Q: Two chains to look at. The target is an E3 ubiquitin-protein ligase from Bilateria, possibly just one domain of it. Its sequence: MGNAEECPVCLDLIKNKKTLRCHHSFCSKCIDSVFRLKPACPICNTFHGVYRGTQPEGSMAVTRSHQSLPGYEHCGSIVIDYVFASGVQGEEHPNPGKQYRGTARTAYLPDCPEGEKVLKLLKKAFNQRLIFTIGQSATTGLNNVITWNDIHHKTSMKGGPQCFGYPDPGYLTRVQEELRLKGITEDL
The binder is a 64-residue minibinder, and the starting design reads: MTYEEAKEIVDRYPEYFVKHGIEGLKEVLARIRKMLEANPDQKEKYEDLLIRLDQDIDQIIKFQ

This is the structural model for those sequences.
């Protein structure tokens, strides 16, 4: 029934096959052309582009400490300081022209090979404006606030998962999967 | 409640959350709002605490 592996874009036999993560296949040239217009699979609409967020301008400073985190007693810790000055929202934000108040947040990773891997991925996410956003607090209704996006951080050194802290043996694996789902990996 | 007491709670919000739950943090938020209204000459420091605690509550909701 029908020809095997026809390209859904050009309707000829697939040339230089490219198979997307959604398992749909195309001529490499055809899918490249599609992605220049929209970075999504033309069959199932699965996103294959680079995510960009609405995080405002800020800084991500990294320092290191000899103090260990529970569960990682063999190494020190990586300390991430996110800092955002107060500013004015741009067109990419919910209320262009309205002010927002700055903030600062601190997060922790173990200073070990896996922690360093996560740090590199978080730097990519920060540069893609994915760590924070500007929005409305769902609980308090406070408008025009910088809030965490959906990439989990450990903001306490201790107290376990309940306190967003350590020990939490699965955290580094989970946050890497969160980042991978947004297309942030070591290779990209 | 004093500014220093409010700041201590906000600085250590996970410990306060474990003991008093999210409703306890919302009550602290409400108290900081009242302190802001009562102390307009110290507006910036109370607004800082308010924004920080609101972000902490939002994180709990999103990450729970």
């Amino acid at each position: 029934m029908g020809n095997a592996e026809e390209c859904p874009v050009c309707l000829d036999l697939i040339k230089n096959k490219k198979t997307l993560r959604c398992h749909h296949s195309f001529c490499s040239k055809c899918i490249d052309s599609v992605f220049r217009l929209k970075p999504a699979c033309p069959i199932c609409n699965t996103f294959h582009g680079v995510y960009r967020g609405t995080q405002p301008e800020g800084s991500m400073a990294v320092t290191r400490s000899h103090q260990s985190l529970p569960g990682y007693e063999h190494c020190g810790s990586i300390v991430i300081d996110y800092v955002f000055a107060s500013g004015v929202q741009g067109e990419e934000h919910p209320n262009p022209g309205k002010q927002y108040r700055g903030t600062a947040r601190t997060a922790y990773l173990p200073d070990c090979p896996e922690g360093e891997k996560v740090l590199k991925l978080l730097k990519k996410a920060f540069n893609q404006r994915l760590i924070f956003t500007i929005g409305q607090s769902a609980t308090t209704g406070l408008n025009n606030v910088i809030t965490w996006n959906d990439i989990h951080h450990k903001t306490s050194m201790k107290g376990g998962p309940q306190c967003f802290g350590y020990p939490d043996p699965g955290y580094l694996t989970r946050v890497q999967e969160e980042l991978r789902l947004k297309g942030i990996t070591e290779d990209l | 409640m004093t500014y220093e007491e409010a700041k201590e709670i906000v600085d250590r919000y996970p410990e306060y959350f474990v003991k008093h739950g999210i409703e306890g943090l919302k009550e602290v938020l409400a108290r900081i709002r009242k302190m802001l209204e009562a102390n307009p000459d110290q507006k910036e420091k109370y607004e800082d605490l308010l924004i920080r605690l609101d972000q902490d509550i939002d994180q709990i909701i999103k990450f729970q």
Where do they meet?

A: Mostly along the binder's helix 4, with helices 2 and 3 adding contacts. On the target, the site combines strand residues (T103, R105 and V145 to W148) with loop residues, including R101, S137 to L142, N149 to H152, T155 and Q162 to F164. So it offers basic arginines, polar threonines and greasy or aromatic patches. Structures and binding outcomes alike are predictions computed from modelled complexes, not measurements.

Q: In the start, binder E47 and I51 both pack against the target's R101, and E47 also forms a salt bridge with it. Any binding benefit from E to I at position 47 plus I to K at position 51?

A: None. The pair is a predicted liability, and the start remains the running best. The model doesn't place either new side chain reliably, so their contacts can't be read. Charge may be the trouble: lysine brings a positive charge towards the basic R101.

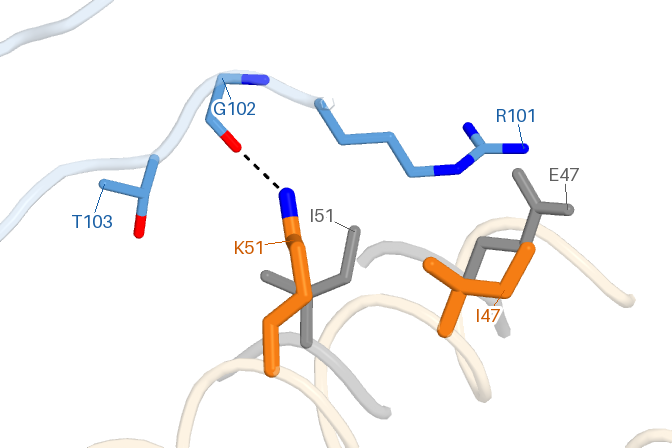
The swaps E47I and I51K near target residues R101, G102 and T103, with old side chains in gray, new ones in orange and the target in blue. Here and below, any dashes link polar atoms that lie close in one sampled model; a bond that most other predictions lack is treated as absent in the text.

Q: Binder Q55 hydrogen-bonds to T103 and to the backbone of I146, and packs on both residues. Its neighbor D56 makes a salt bridge with R105. Is the design with Q to W at position 55 and D to F at position 56 worth pursuing for binding?

A: No, it is predicted to bind worse, so the start stands. Again the new side chains have no dependable placement. One plausible reason is that phenylalanine has no charge to pair with R105, but the two swaps can't be judged separately.

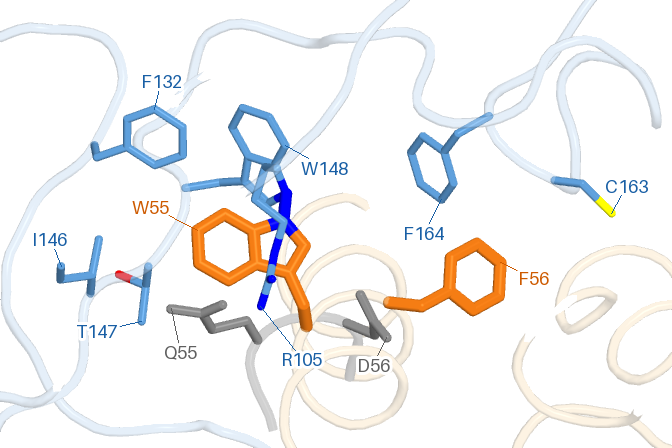
The swaps Q55W and D56F, with target residues including R105, I146, T147 and W148.

Q: Binder L29, on helix 3, packs on T140, while Q55 has the contacts just described. Does changing L to P at position 29 and Q to R at position 55 weaken or strengthen binding to the target?

A: It weakens it, by prediction, and neither swap is kept. The modelled pose is too uncertain to yield contacts. Proline tends to disrupt helices, which may contribute, though arginine at position 55 could equally be at fault.

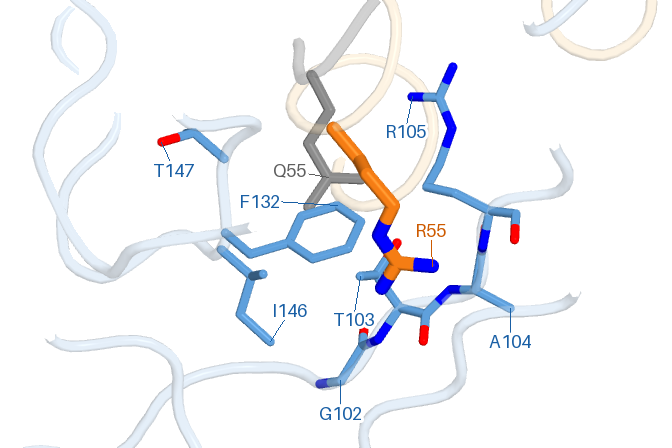
The swap Q55R, laid onto the earlier design's pose, near target residues including T103, R105 and I146.

Q: I am working through a panel of designs, and the next one changes Q55 again, this time to T, along with Q to W at position 59. Binder Q59 hydrogen-bonds to W148 and T155 and packs on W148. Does this pair make the binder stick better?

A: No, predicted binding stays roughly where it was, and the start is still the running best. T55 now hydrogen-bonds to R105 and packs on V145 and T147, while W59 packs on W148 and F164. Elsewhere, K26 loses its packing on T139 and E47 its packing on R101. Gains and losses may simply offset each other.

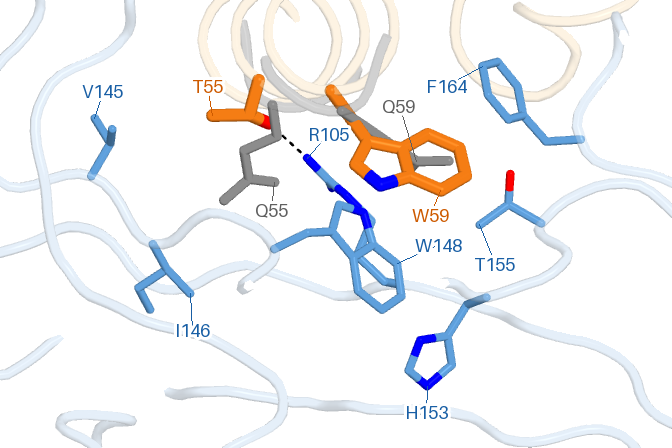
The swaps Q55T and Q59W, with target residues including R105, V145, W148 and F164.

Q: Binder L50 sits on helix 4 but has no steady contact with the target. With L to A at position 50 as the only swap, is the design better, worse or the same as the running best?

A: The same, as predicted, so the swap isn't carried forward. A50 makes no steady contact either, which fits a flat result. D48 does gain a salt bridge with R101, without a visible payoff in the ranking.

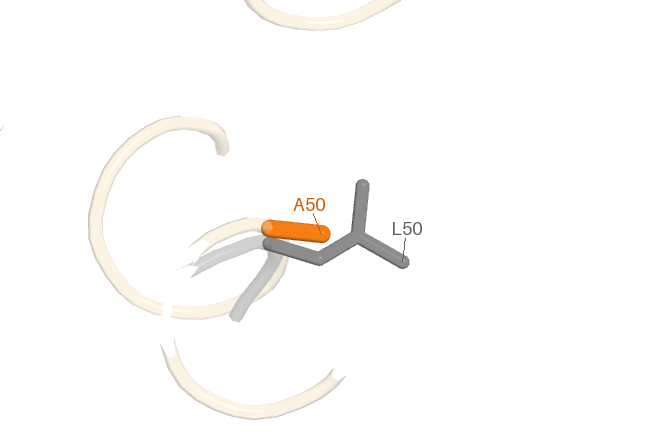
The swap L50A, with no target residue close enough to be drawn.

Q: Back to E47, with its packing and salt bridge on R101, and now D54, which hydrogen-bonds to S137 and T140. Is the binder improved by E to L at position 47 together with D to H at position 54?

A: It appears so: predicted binding is better, and both swaps enter the running best. L47 still packs on R101 but gives up the salt bridge, while E44 picks one up. H54 keeps a hydrogen bond to T140 and also packs on T140, L142 and V145. Histidine's larger ring probably helps it cover that patch, though the credit can't be divided between the swaps.

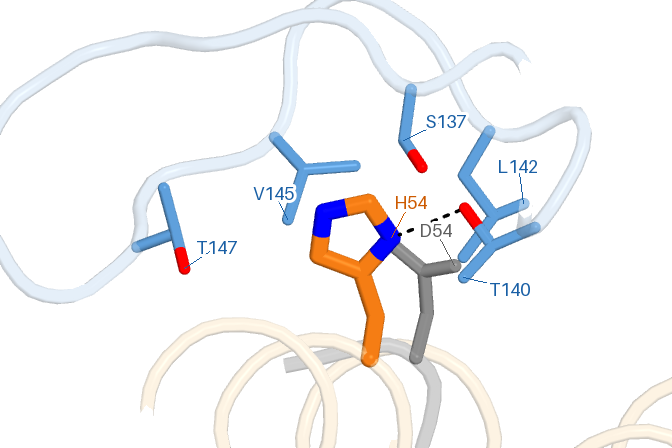
The swap D54H, with target residues S137, T140, L142, V145 and T147.

Q: In this new running best, binder E44 holds the salt bridge to R101, and D58 hydrogen-bonds to and packs on T147. Any binding benefit from E to D at position 44 plus D to Q at position 58?

A: None; it's a large predicted liability, and neither swap is kept. No trustworthy pose emerges, so the contacts can't explain the fall. Aspartate keeps the negative charge at position 44, whereas glutamine removes the one at position 58, so the second swap may matter more. That remains a guess.

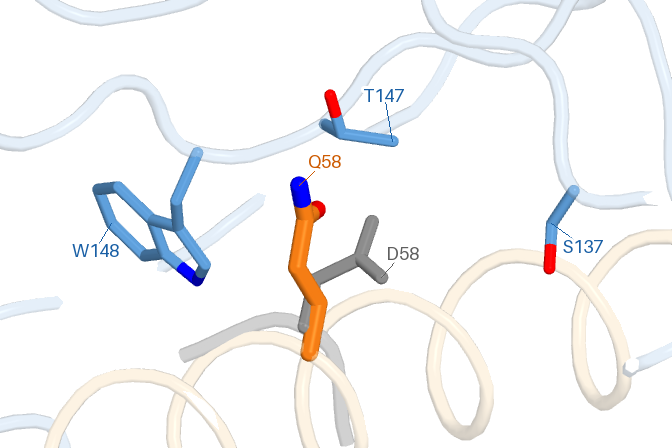
The swap D58Q near target residues S137, T147 and W148.

Q: E44 again, this time to A, combined with I to V at position 51. Binder I51 currently packs on R101 and V145. Is that design worth pursuing for binding?

A: No, it is predicted to bind worse, and the running best is unchanged. The new contacts can't be read with confidence. Alanine has no charge with which to hold R101, a likely weakness, but the trimmed side chain at position 51 may share the blame.

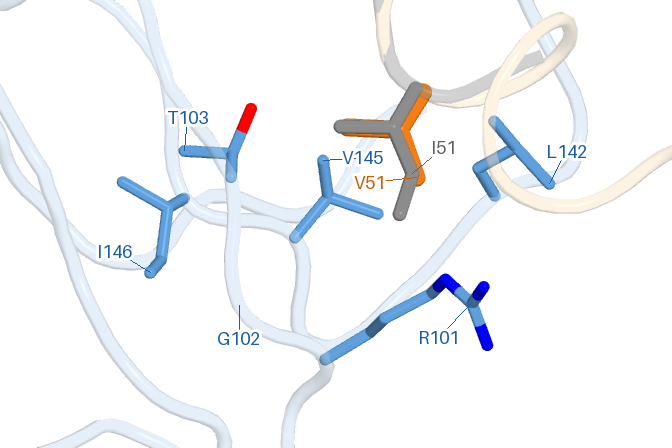
The swap I51V, with target residues including R101, T103, V145 and I146.

Q: L to A at position 50 comes up once more, alone, but now on the design carrying L47 and H54. Here L50 just grazes L142. Does the swap weaken or strengthen binding to the target?

A: It strengthens it, by prediction, and A50 is carried forward. The alanine grazes L142 just as the leucine did, and F63 gains packing on I151. That contact may help, but it hardly accounts for the whole result. The same swap was neutral on the start, so its value seems to depend on the surrounding design.

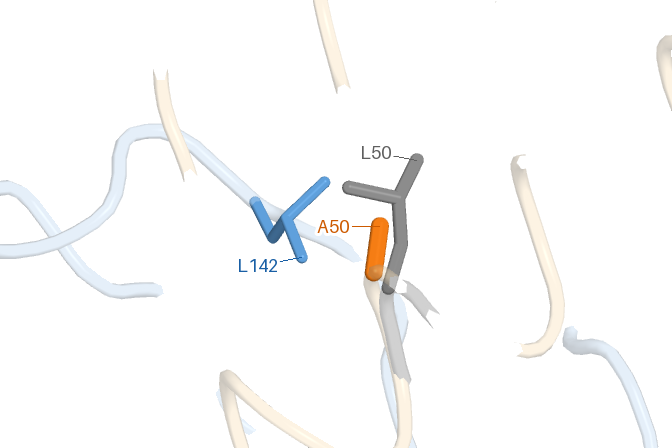
The swap L50A in the design with L47 and H54, near target residue L142.

Q: Next in the panel, binder R33 on helix 3 hydrogen-bonds to the backbones of T140 and G141 and packs on G141 and L142. Q59 packs on W148, H152 and F164 and hydrogen-bonds to the backbone of H153. Do R to L at position 33 and Q to M at position 59 make the binder stick better?

A: Yes, predicted binding improves, and both swaps are carried forward. L33 packs on T140 and L142; M59 packs on W148, T155 and F164. E44 loses its salt bridge with R101 along the way. Nonpolar side chains probably suit the greasy surfaces here, but the pair doesn't show which swap matters more.

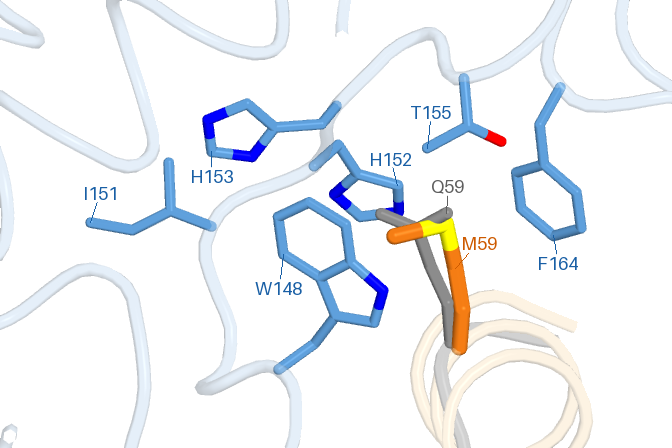
The swap Q59M, with target residues including W148, H152, H153 and F164.

Q: Suppose both H54 and M59 go back to their starting residues: H to D at position 54 and M to Q at position 59. H54 hydrogen-bonds to T140 and packs on L142 and V145, while M59 packs on W148, T155 and F164. Better, worse or the same as the running best?

A: Far worse, by prediction, so H54 and M59 stay. D54 hydrogen-bonds to S137 and T140, and Q59 to W148, and E44 even regains its salt bridge with R101. Those polar contacts apparently don't repay the lost packing on L142, V145, T155 and F164.

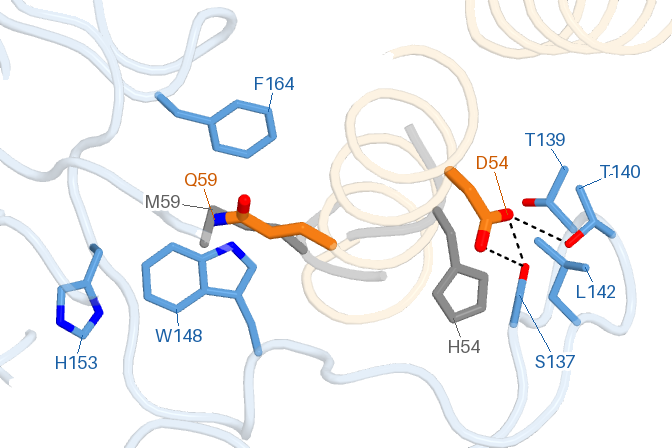
The swaps H54D and M59Q, with target residues including S137, T140, L142, W148 and F164.

Q: Over on helix 2, binder P14 packs on C163. Is the binder improved by P to G at position 14, with nothing else changed?

A: It appears so: predicted binding is better, and G14 joins the running best. Glycine itself only skims Q162, C163 and F164. Nearby, though, Y13 gains a hydrogen bond to T155 and F17 packs on F164. I51, Q55 and D58 each lose a contact, so the picture is mixed. Glycine's small size may let its neighbors settle closer.

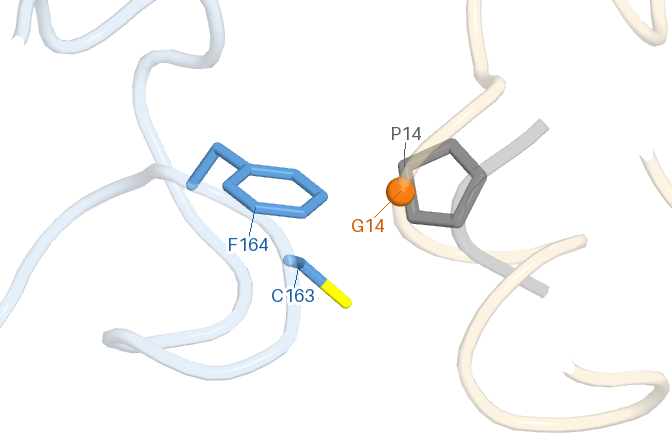
The swap P14G near target residues C163 and F164.

Q: E44 now packs on R101, bonds to it through its backbone and forms a salt bridge with it. H54 hydrogen-bonds to T140 and packs on T140, L142 and V145. Any binding benefit from E to Q at position 44 plus H to N at position 54?

A: None. Predicted binding is far worse, and the running best stays put. Q44 still hydrogen-bonds to and packs on R101, but the salt bridge is gone. N54 keeps its bond to T140 yet packs only on L142. Lost charge at one position and a lost ring at the other both fit the drop, and nothing here separates them.

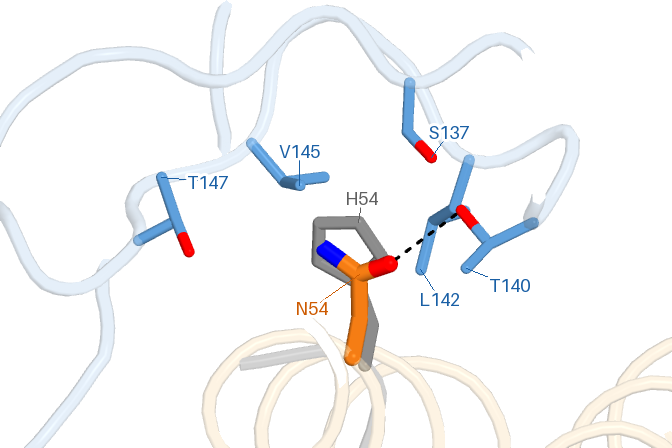
The swap H54N, with target residues S137, T140, L142, V145 and T147.

Q: With E44 gripping R101 as before and M59 packing on W148 and H152, is the design with E to D at position 44 and M to F at position 59 worth pursuing for binding?

A: Yes, it is predicted to bind better, and both swaps are carried forward. D44 keeps every type of contact E44 had with R101. F59 packs on W148, D150, I151 and H152, a wider footprint than methionine's. The aromatic ring probably suits this surface, though the two swaps arrive together.

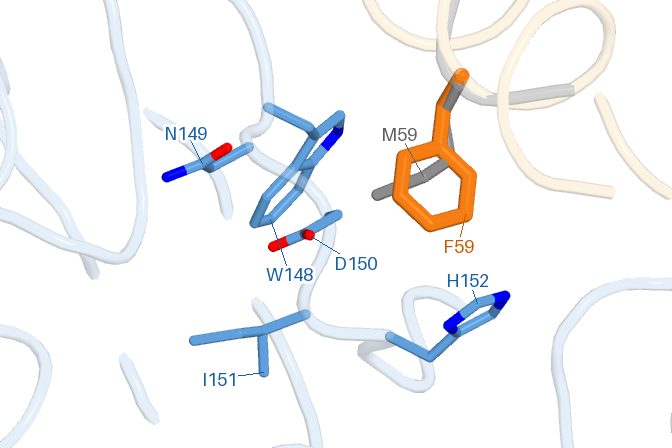
The swap M59F near target residues W148, N149, D150, I151 and H152.

Q: F59 now has that four-residue footprint, and I61 packs on T139. Do F to S at position 59 and I to Y at position 61 weaken or strengthen binding to the target?

A: They weaken it, and by a large predicted margin, so neither is kept. S59 just brushes W148, while Y61 still packs on T139. Elsewhere, D56 loses a hydrogen bond to W148 and F63 its packing on N149. Serine is probably too small and polar to replace the ring.

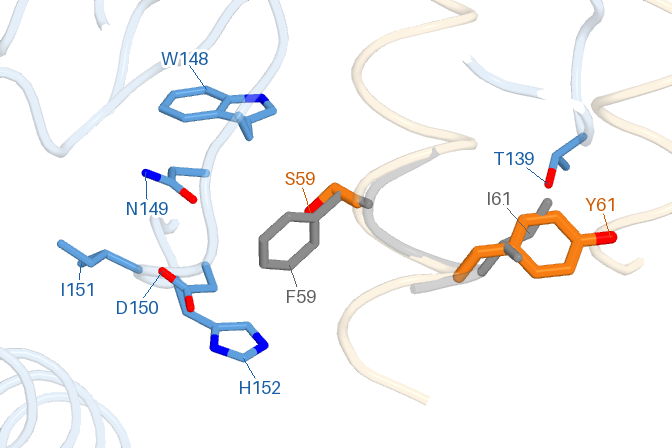
The swaps F59S and I61Y, with target residues including T139, W148, I151 and H152.

Q: Another from the panel: F to L at position 17 and A to K at position 50. Binder F17 packs on F164, and A50 only grazes L142. Does the pair make the binder stick better?

A: No, predicted binding is far worse, and the running best holds. The pose is too uncertain for contacts to be assigned. Lysine's charge may sit poorly near the greasy L142, but losing the ring at position 17 could matter as well.

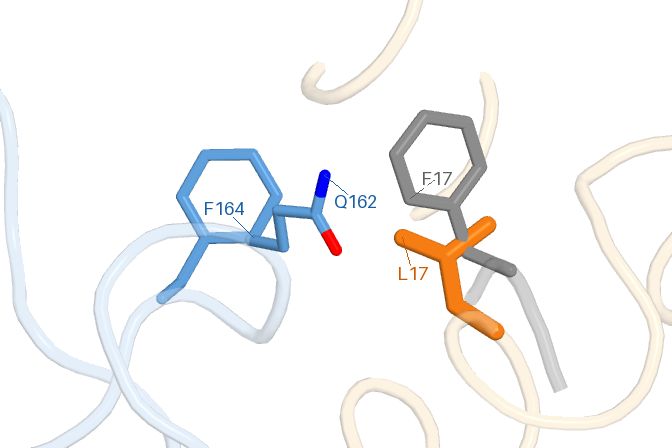
The swap F17L near target residues Q162 and F164.

Q: G14 skims Q162, C163 and F164, and L33 now lightly touches T140 and L142. With G to S at position 14 and L to W at position 33, is the design better, worse or the same?

A: Far worse, as predicted, so G14 and L33 remain. No reliable contacts can be read for either new side chain. Both swaps add bulk, so crowding is possible, but the model doesn't show it.

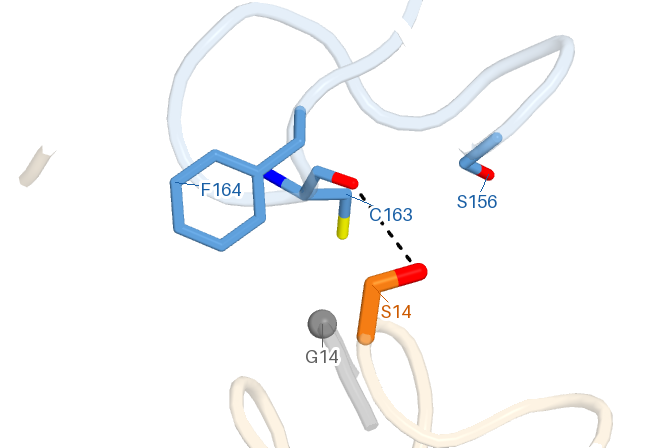
The swap G14S near target residues S156, C163 and F164.

Q: One more look at F59 and its packing on W148, D150, I151 and H152. Is the binder improved by F to L at position 59, on its own?

A: It appears not; predicted binding worsens by a large margin, and F59 stays. L59 packs only on W148. New hydrogen bonds from D58 to T147 and from K62 to the backbone of W148 don't rescue it. Since nothing else changes, the drop belongs to this swap: leucine is greasy, but it lacks the ring.

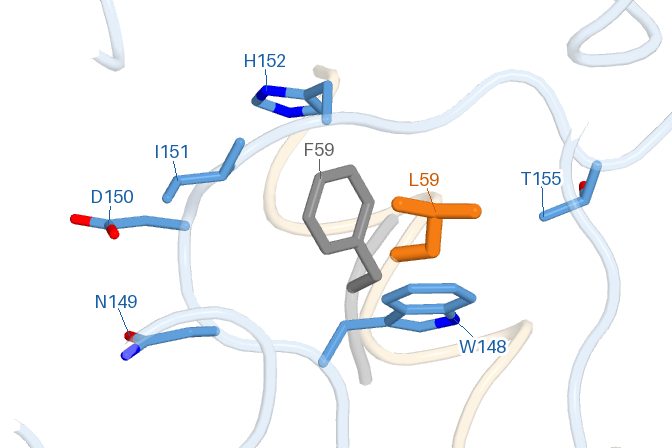
The swap F59L, with target residues including W148, D150, I151 and H152.

Q: Which design finishes as the overall best?

A: The one that gained D44 and F59, which also carries G14, L33, L47, A50 and H54. It is predicted to bind far better than the start, with a confident modelled interface. Its sequence: MTYEEAKEIVDRYGEYFVKHGIEGLKEVLARILKMLEANPDQKDKYLDLAIRLHQDIDFIIKFQ

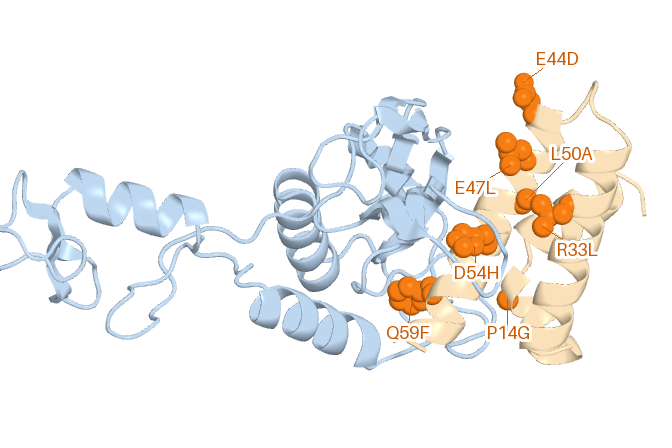
The whole final complex, with the target in pale blue, the binder in pale orange and the side chains that differ from the start as orange spheres.

Q: So what does this target want from a binder?

A: The predictions favor a helix 4 that mixes acids with greasy and aromatic side chains. Position 59 gives the clearest lesson: phenylalanine, spread over W148, D150, I151 and H152, is favored, and leucine alone costs a lot. At position 54, histidine suits T140, L142 and V145 better than aspartate or asparagine seem to, though each comparison includes a second swap.

The target's R101 favors an acid at position 44. Aspartate sits in the best design, while alanine and glutamine both appear in weaker ones, always with a companion swap. Leucine at position 47 and isoleucine at position 51 pack on the same arginine, and lysine at position 51 looks risky. Q55 and D56 serve T103, R105 and I146; no replacement tried there helps, though none is tested alone.

Around the edges, small or greasy residues do well: glycine at position 14, alanine at position 50 and, less certainly, leucine at position 33. On helix 2, an aromatic at position 17 seems worth keeping against F164. What the predictions advise against is giving up the ring at position 59, dropping the acid facing R101, or trading greasy packing for a few extra hydrogen bonds.